The problem at this site was a mixed surface. Picture a helical stretch of the target where greasy side chains (Phe78, Tyr80, Ile82, Ala83, Leu84) sit among charged ones (Glu79, Asp86, Arg87, Arg90), with a short strand, Thr108 to Ser110, close by. A binder has to cover the grease without stranding the charges. The target was peptidoglycan-associated lipoprotein from a deltaproteobacterium, a protein of the family that helps tether the outer membrane to the cell wall.

The target sequence, possibly one domain of the protein: MKKQSLLVVAVTCLALVSACSQQQKKPKTALKTIHFDYDKSNIKSDAAAILKDNATWMQNNSKKSVTIEGHCDERGSFEYNIALGDRRARSAESYLQNLGVSSSRLNTVSYGEEKPVATCHDESCWWQNRRDDFVAK

The binder was a nanobody, which reaches its target mostly through three loops, CDR1, CDR2 and CDR3. Its residues are counted straight along the chain, not by an antibody numbering scheme.

The starting nanobody: QVQLQESGGGLVQAGGSLRLSCAASAAGFIADFMGWYRQAPGKERAAAAAALTSGSTYAADSVKGRFTISRDNAKNTVYLQMNSLKPEDTAVYYCAAFRLDLGPAVYWGQGTQVTVSS

Structure prediction before any mutation:
């Protein structure tokens, strides 16, 4: 361990002892989904925070590869939504690569509108489908 | 402007194979979507197969297992390997390309005829 890492660990260990019962964050045992605004593929601040957590998971699970699955809500043509889903998956891929994840450990696929997680026909379902899923292999 | 040039169509006996290719003519153009549509006489144009920049591919159920699409991003070219051809596959095959940044329009090729005789 680096000297700076040991100092940070010692300080955080003391802080964790004094705050242990209040701030027990769950370990990351699965990769988390990110979501997008309508017709967008940019990584917003909430998605960026999740991608940092996913990158940490991948650093702690170095034998795993991850497939990034891009998805859209039902609005739009097949070719539009397949292309948008691909852009969403590639946006997350680029972000993870910039966080130091090797390109050999990342794959992308787009499902467009074809694999919804919610099927009603308004925003209460559509926001849930505008997403990237992360599947460990 | 992007222009698409199809090649590889023709006449083939049922059970035979053809390989279509389509090249996009524009330096630096990389489509988000390149694919093949087909139109039989008296029917609507329908998607057959597509390939994305990522390398992901999609095929209509009617052609799964028989048609294989591949893509060379460096050459801006998409290929359709068509095996186990049936008379029902007879159609004009159109190359299509789409790029989100360039607006909603799909770029179309002029089409290549595929005829499968029984």
């Amino acid at each position: 361990m680096k000297k700076q890492s040991l100092l940070v660990v010692a300080v955080t260990c003391l802080a964790l002892v004094s705050a242990c019962s209040q701030q027990q964050k769950k370990p990351k045992t699965a990769l988390k989904t990110i979501h997008f605004d309508y017709d967008k593929s940019n990584i917003k601040s909430d998605a960026a925070a999740i991608l940092k957590d996913n990158a940490t998971w991948m650093q702690n699970n170095s034998k795993k590869s991850v497939t990034i699955e891009g998805h859209c809500d039902e609005r739009g043509s097949f070719e539009y939504n397949i292309a948008l889903g691909d852009r969403r998956a590639r946006s997350a891929e680029s972000y993870l690569q910039n966080l130091g994840v090797s390109s050999s450990r990342l794959n992308t696929v787009s499902y467009g509108e074809e694999k919804p997680v919610a099927t009603c026909h308004d925003e209460s379902c559509w926001w849930q489908n505008r997403r990237d899923d992360f599947v460990a292999k | 402007q992007v222009q698409l040039q199809e090649s590889g169509g023709g006449l083939v006996q049922a059970g035979g194979s053809l390989r279509l290719s389509c090249a996009a003519s524009a330096a630096g153009f990389i489509a988000d979507f390149m694919g093949w549509y087909r139109q039989a006489p008296g029917k609507e144009r329908a998607a057959a197969a597509a390939a994305l920049t990522s390398g992901s591919t999609y095929a209509a159920d009617s052609v799964k297992g028989r048609f294989t699409i591949s893509r060379d991003n460096a050459k801006n070219t998409v290929y359709l390997q068509m095996n186990s051809l049936k008379p029902e596959d007879t159609a004009v095959y159109y190359c299509a390309a789409f790029r989100l940044d360039l607006g909603p329009a799909v770029y179309w090729g002029q089409g290549t005829q595929v005829t499968v005789s029984s």

Everything here, structures and outcomes alike, was computed: complexes were predicted and then judged at the binding interface, and nothing was measured. For the starting binder, the prediction didn't settle on a trustworthy placement, so the early comparisons had little contact detail behind them. Each design was compared with the running best, which at first was the start itself.

The first design carried two swaps, Ser56→Val in CDR2 and Leu100→Phe in CDR3. In terms of binding the target, the pair presumably made the binder inferior to the running best. Neither the old residues nor the new ones had a reliable position against the target, so the contacts can't say why. Valine did give up serine's hydroxyl, and phenylalanine was bulkier than leucine, but the two effects can't be separated. The start stayed in place.

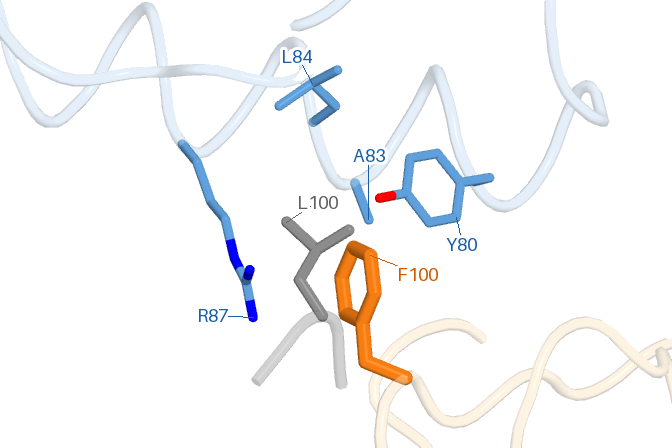
Close-up of Leu100→Phe, with the old side chain in gray, the new one in orange and the target's Tyr80, Ala83, Leu84 and Arg87 in blue. In every panel, a dashed line is a polar contact in that particular model; the text follows the consensus of the predictions, so the two can differ.

Next came a single swap in CDR2, Tyr58→Pro. It passed the quality check, and its predicted affinity flag read down. Here too, neither version was placed with confidence. Proline is rigid and lacks tyrosine's aromatic ring, so it may simply have had less to offer a greasy patch, but that is a guess from general chemistry. The start remained the running best.

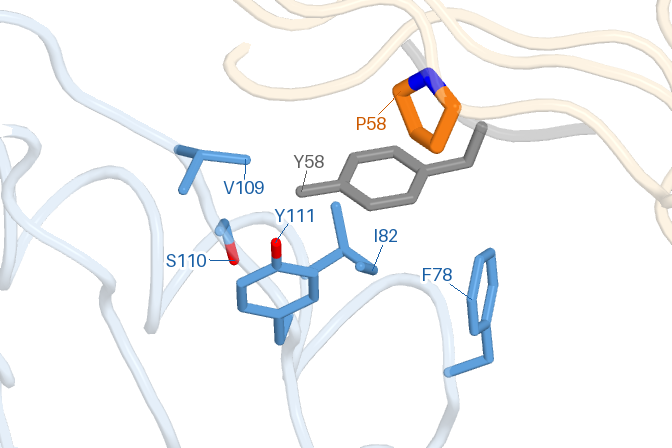
Close-up of Tyr58→Pro near the target's Phe78, Ile82, Val109, Ser110 and Tyr111.

The following design tried proline elsewhere in CDR2, as Thr53→Pro. By prediction, the swap seemed to leave affinity intact. The new proline only grazed the target's Asp86 and Arg90, and the old threonine had no dependable contacts to compare. A small, uncharged ring has little to give two charged neighbors, which may be why so little changed. The swap was not carried forward.

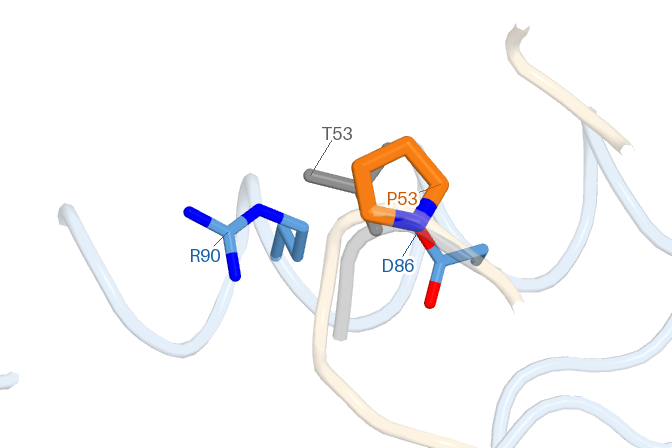
Close-up of Thr53→Pro beside the target's Asp86 and Arg90.

Then two swaps arrived together, Asp32→Tyr in CDR1 and Arg99→Tyr in CDR3. Our model suggested that the pair hindered recognition of the target. No trustworthy contacts existed before or after. One possible reading is that losing the negative charge at 32 hurt, since the target shows two arginines here, but the binder's Arg99 changed as well and neither swap was tested alone. The start stayed.

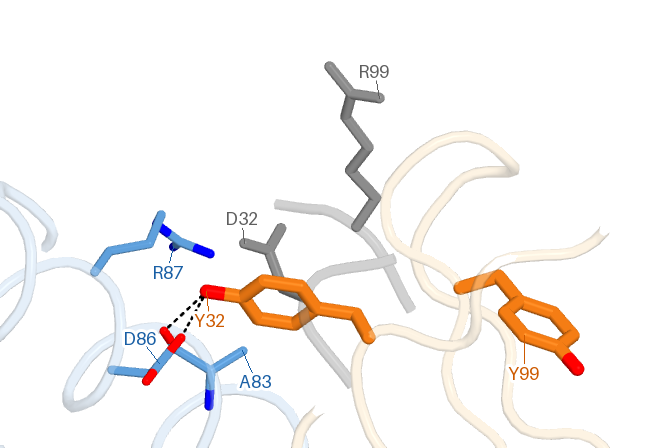
Close-up of Asp32→Tyr and Arg99→Tyr, with the target's Ala83, Asp86 and Arg87.

The next design had one swap in CDR2, Leu52→Arg. With it, the binder likely ranked below the running best. It replaced a greasy side chain with a long, positively charged one. That might suit Asp86 but not Arg87 or Arg90, so repulsion is plausible. Still, neither residue was confidently placed, and the contacts leave the result unexplained. The start was kept again.

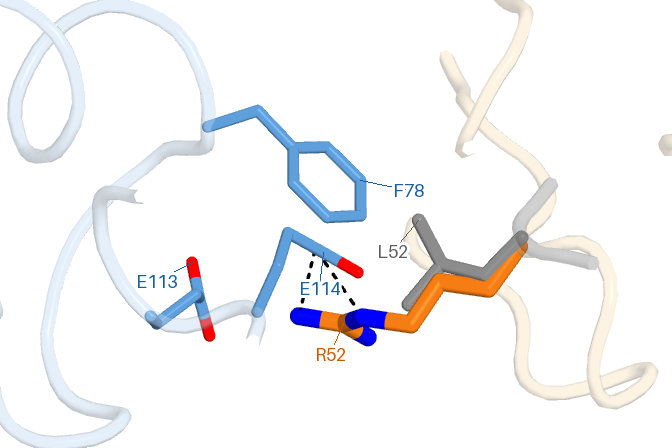
Close-up of Leu52→Arg, with the old binder laid onto the new pose and the target's Phe78, Glu113 and Glu114 shown.

After that came another swap at a CDR2 position we've already met, Ser56→Gln. In terms of binding the target, it presumably made the binder far superior to the running best. Now there was a contact pattern to read. Gln56 lay against the target's Val109 and Ser110, and its side chain hydrogen-bonded to the backbone of Ser110. Glutamine is longer than serine and ends in a polar amide, which probably let it reach the strand and bond there. This design became the running best, so Gln56 was carried forward.

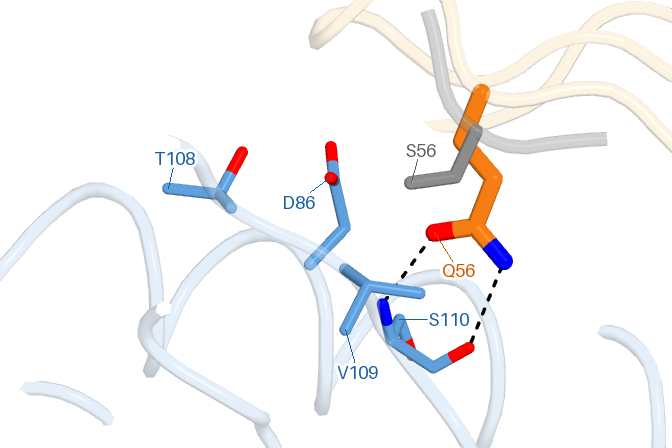
Close-up of Ser56→Gln, with the target's Asp86, Thr108, Val109 and Ser110.

On that new background, CDR3 took the swap Leu100→Tyr. The quality check was passed, and the predicted affinity flag read far down. In the running best, Leu100 was nestled among the target's Tyr80, Ala83, Leu84 and Arg87. With tyrosine, that placement was no longer reliable. Tyrosine is larger and carries a hydroxyl, so it was probably a poor match for a spot that a compact, greasy side chain had filled. Leu100 stayed.

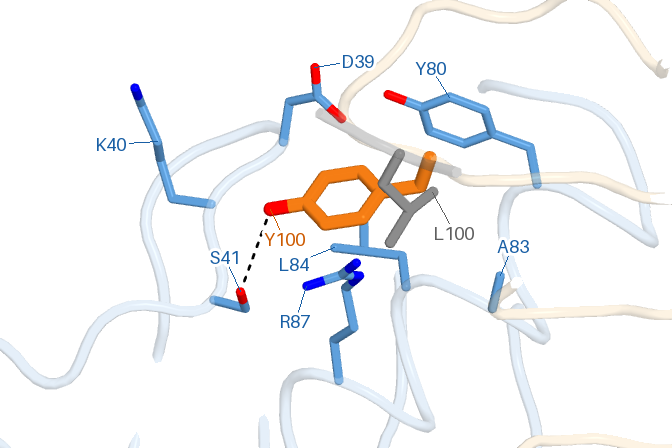
Close-up of Leu100→Tyr, with the target's Asp39, Lys40, Ser41, Tyr80, Ala83, Leu84 and Arg87.

Two positions earlier in CDR3, the next design made the swap Phe98→Ser. It seemed to diminish affinity strongly, by prediction. Phe98 had rested against the target's Glu79, Tyr80 and Ala83, while Ser98 had no dependable position. Serine is small and polar, so the likely cost was the loss of a sizeable greasy surface. The running best kept Phe98.

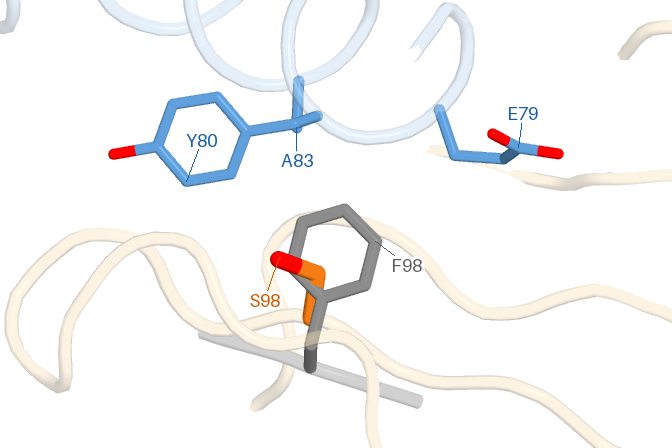
Close-up of Phe98→Ser, with the target's Glu79, Tyr80 and Ala83.

In CDR1, the design that followed carried Phe33→Met. Our model suggested that this swap badly hindered recognition of the target. That's a puzzle on contacts alone: Phe33 had leaned on the target's Glu79, and Met33 touched Glu79 and Ile82 as well. Methionine is greasy too, but it has no aromatic ring, and that loss may have mattered. The listed contacts don't show how. Phe33 was retained.

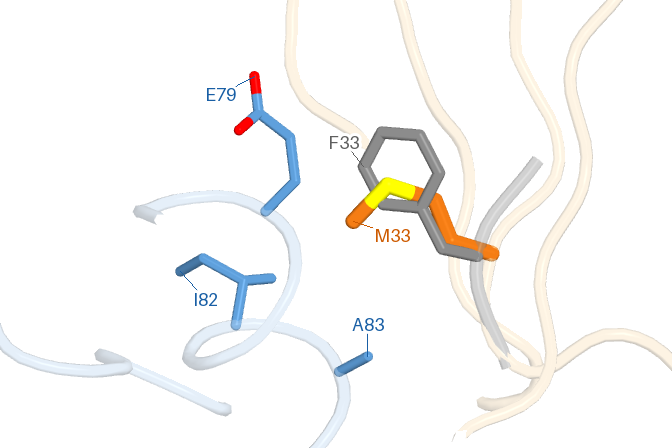
Close-up of Phe33→Met, with the target's Glu79, Ile82 and Ala83.

Next, CDR2 took two swaps at once, Thr53→Leu and Tyr58→Leu. With both, the binder likely ranked above the running best. Leu53 sat on the target's Arg90, just as Thr53 had. Leu58 kept the contact with Ile82 that Tyr58 had made and added Phe78. There were losses too: the binder's Asp32 no longer lay against Arg87, nor Leu52 against Ala83. More greasy surface is a reasonable explanation, but nothing here divides the credit between the two leucines. Both were carried forward.

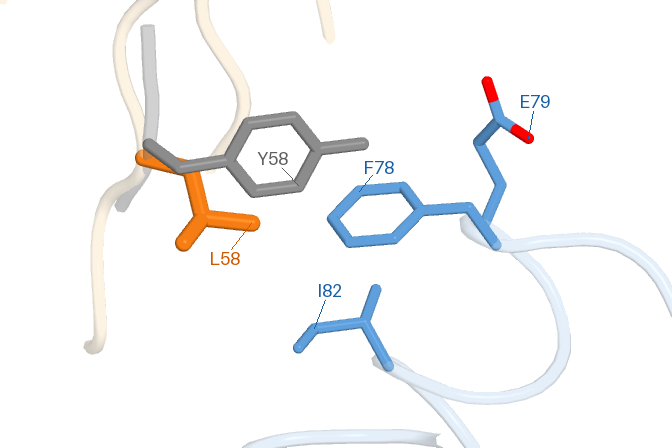
Close-up of Tyr58→Leu, with the target's Phe78, Glu79 and Ile82.

The next design returned to position 52 in CDR2 with Leu52→Phe. In terms of binding the target, it presumably made the binder far inferior to the running best. Leu52 had touched the target's Ile82 and Asp86; Phe52 kept Ile82 but exchanged Asp86 for Ala83. Around it, the binder's Phe33 lost Ile82, Tyr37 lost Glu79 and Gln56 lost Val109. The larger ring may have crowded its neighbors out of place. Leu52 stayed.

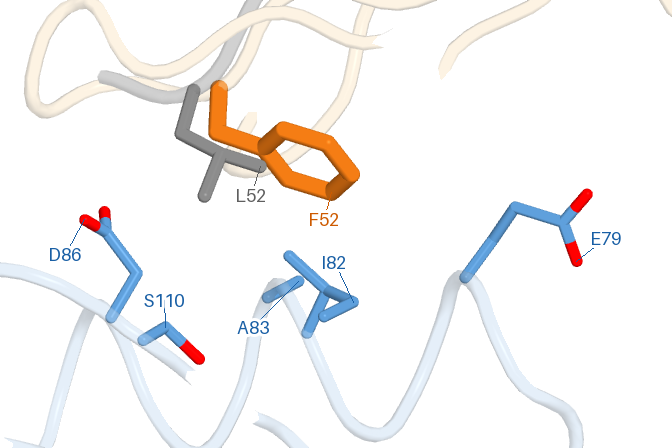
Close-up of Leu52→Phe, with the target's Glu79, Ile82, Ala83, Asp86 and Ser110.

Then both of the new leucines were changed together, as Leu53→Arg and Leu58→Tyr. The quality check was passed, with the predicted affinity flag down. Arg53 still lay along the target's Arg90, but that put its positive charge near both Arg87 and Arg90. Tyr58 held no lasting contact, where Leu58 had covered Phe78 and Ile82. Repulsion between like charges probably contributed, though the loss at 58 came with it. The two leucines remained.

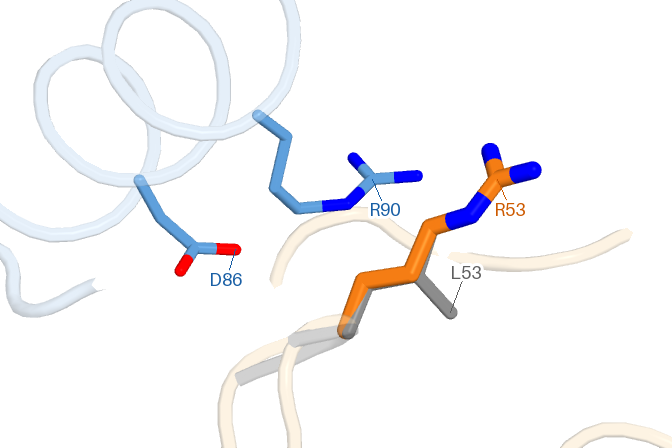
Close-up of Leu53→Arg beside the target's Asp86 and Arg90.

Another CDR2 pair came next, Ser54→Gln and Leu58→Ser. Together they seemed to diminish affinity severely, by prediction. Ser54 had hydrogen-bonded to the target's Asp86, partly through its own backbone, and had rested on Arg90; Leu58 had covered Phe78 and Ile82. Neither replacement was reliably placed. A bulkier residue at 54 and a small polar one at 58 could each have done harm, and this design can't tell them apart. The running best was unchanged.

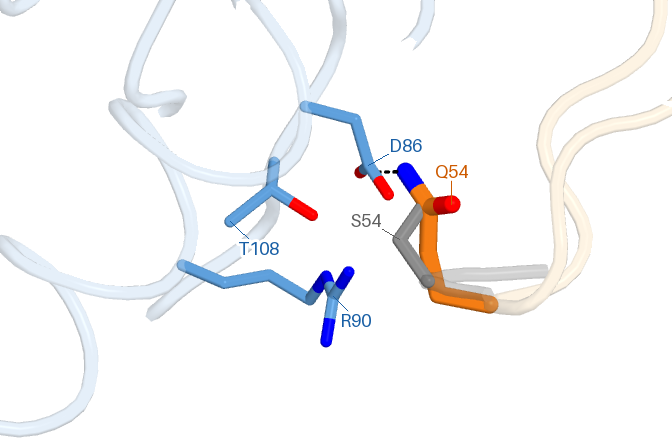
Close-up of Ser54→Gln, with the target's Asp86, Arg90 and Thr108.

Back in CDR1, the next swap was Phe33→Thr. Our model suggested that it greatly hindered recognition of the target. Phe33 had been lying against the target's Glu79 and Ile82, whereas Thr33 just brushed Ala83, and the binder's Tyr37 lost its contact with Glu79. Threonine is small and has no ring, so it probably left much of that surface uncovered. Phe33 was kept.

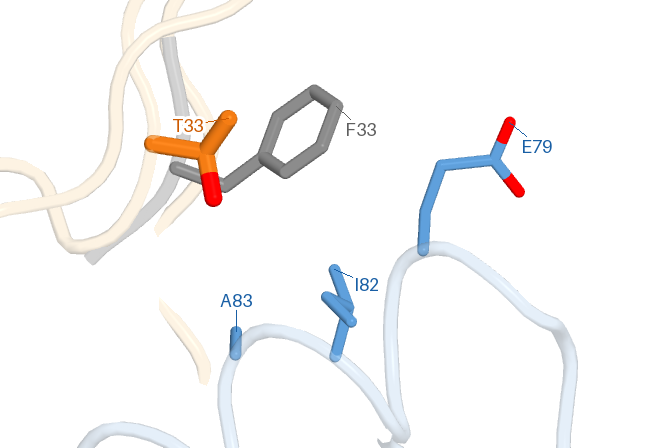
Close-up of Phe33→Thr, with the target's Glu79, Ile82 and Ala83.

Position 52 in CDR2 changed once more, this time as Leu52→His. With it, the binder likely ranked far below the running best. Leu52's contacts with the target's Ile82 and Asp86 disappeared, His52 made no lasting ones, and the whole binder was predicted in a different pose. Histidine is more polar than leucine, a plausible mismatch for Ile82. Leu52 stayed.

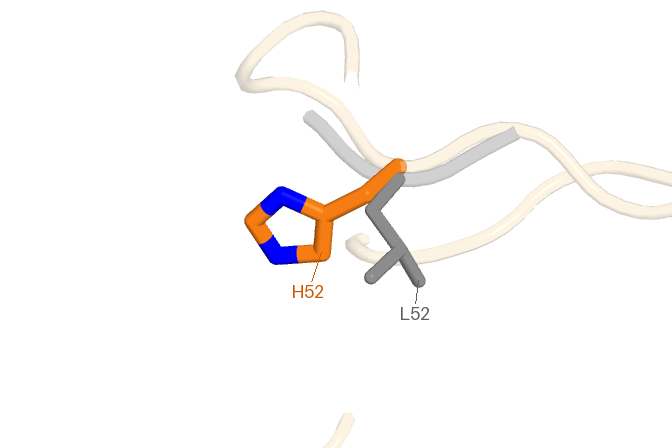
Close-up of Leu52→His, with the old binder laid onto the new pose and no target residue close enough to be drawn.

Position 98 in CDR3 also came round again, with Phe98→Leu. In terms of binding the target, this swap presumably made the binder superior to the running best. Leu98 kept the contacts with the target's Glu79 and Tyr80 but gave up Ala83, while the binder's Val106 gained a contact with Glu79. Leucine is smaller than phenylalanine yet still greasy, which may have let the loop settle better. The contacts explain the gain only in part. Leu98 was carried forward.

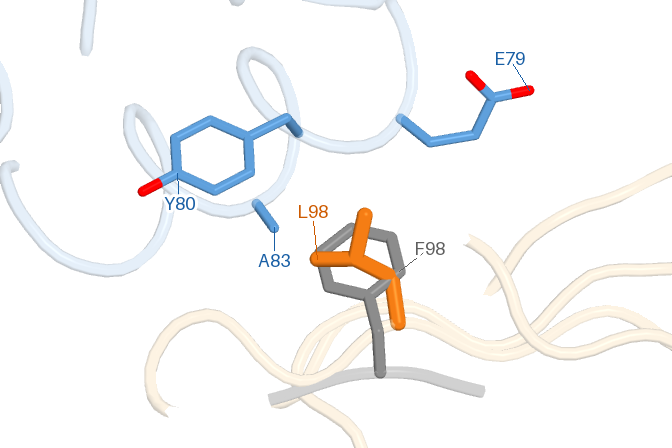
Close-up of Phe98→Leu, with the target's Glu79, Tyr80 and Ala83.

That design was the overall best, and it was predicted to be far better than the start. It carried four changes: Thr53→Leu, Ser56→Gln, Tyr58→Leu and Phe98→Leu.

The final nanobody: QVQLQESGGGLVQAGGSLRLSCAASAAGFIADFMGWYRQAPGKERAAAAAALLSGQTLAADSVKGRFTISRDNAKNTVYLQMNSLKPEDTAVYYCAALRLDLGPAVYWGQGTQVTVSS

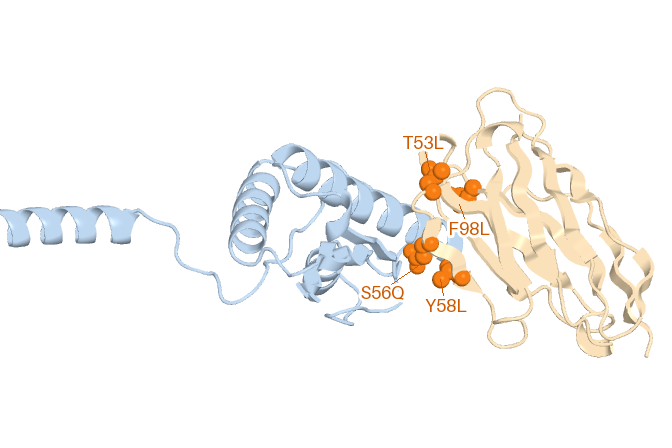
The whole final complex, with the target in pale blue, the binder in pale orange and the side chains that differ from the start as orange spheres.

So what did this target want from a binder? The predictions favored a greasy core with polar contacts around it. In CDR3, position 100 favored leucine, set among the target's Tyr80, Ala83, Leu84 and Arg87; tyrosine fared far worse, and phenylalanine did worse in a pair. Position 98 favored a greasy side chain, leucine over phenylalanine, and not serine. In CDR1, position 33 favored phenylalanine over both methionine and threonine. In CDR2, position 52 favored leucine, with arginine, phenylalanine and histidine all falling short.

The polar contacts were specific. Gln56 reached the backbone of the target's Ser110, and Ser54 bonded to Asp86, though the one change at 54 came paired with another. The binder's Asp32 formed salt bridges with Arg87 and Arg90, and its Asp101 with Arg87, so negative charge was favored there, even if 101 was never varied and 32 only in a pair.

Leucines at 53 and 58 looked helpful together, but their separate shares remain unknown. As for what to avoid, the predictions disfavored extra positive charge facing Arg87 and Arg90, small polar residues where the greasy core sits, and larger rings at 52 and 100.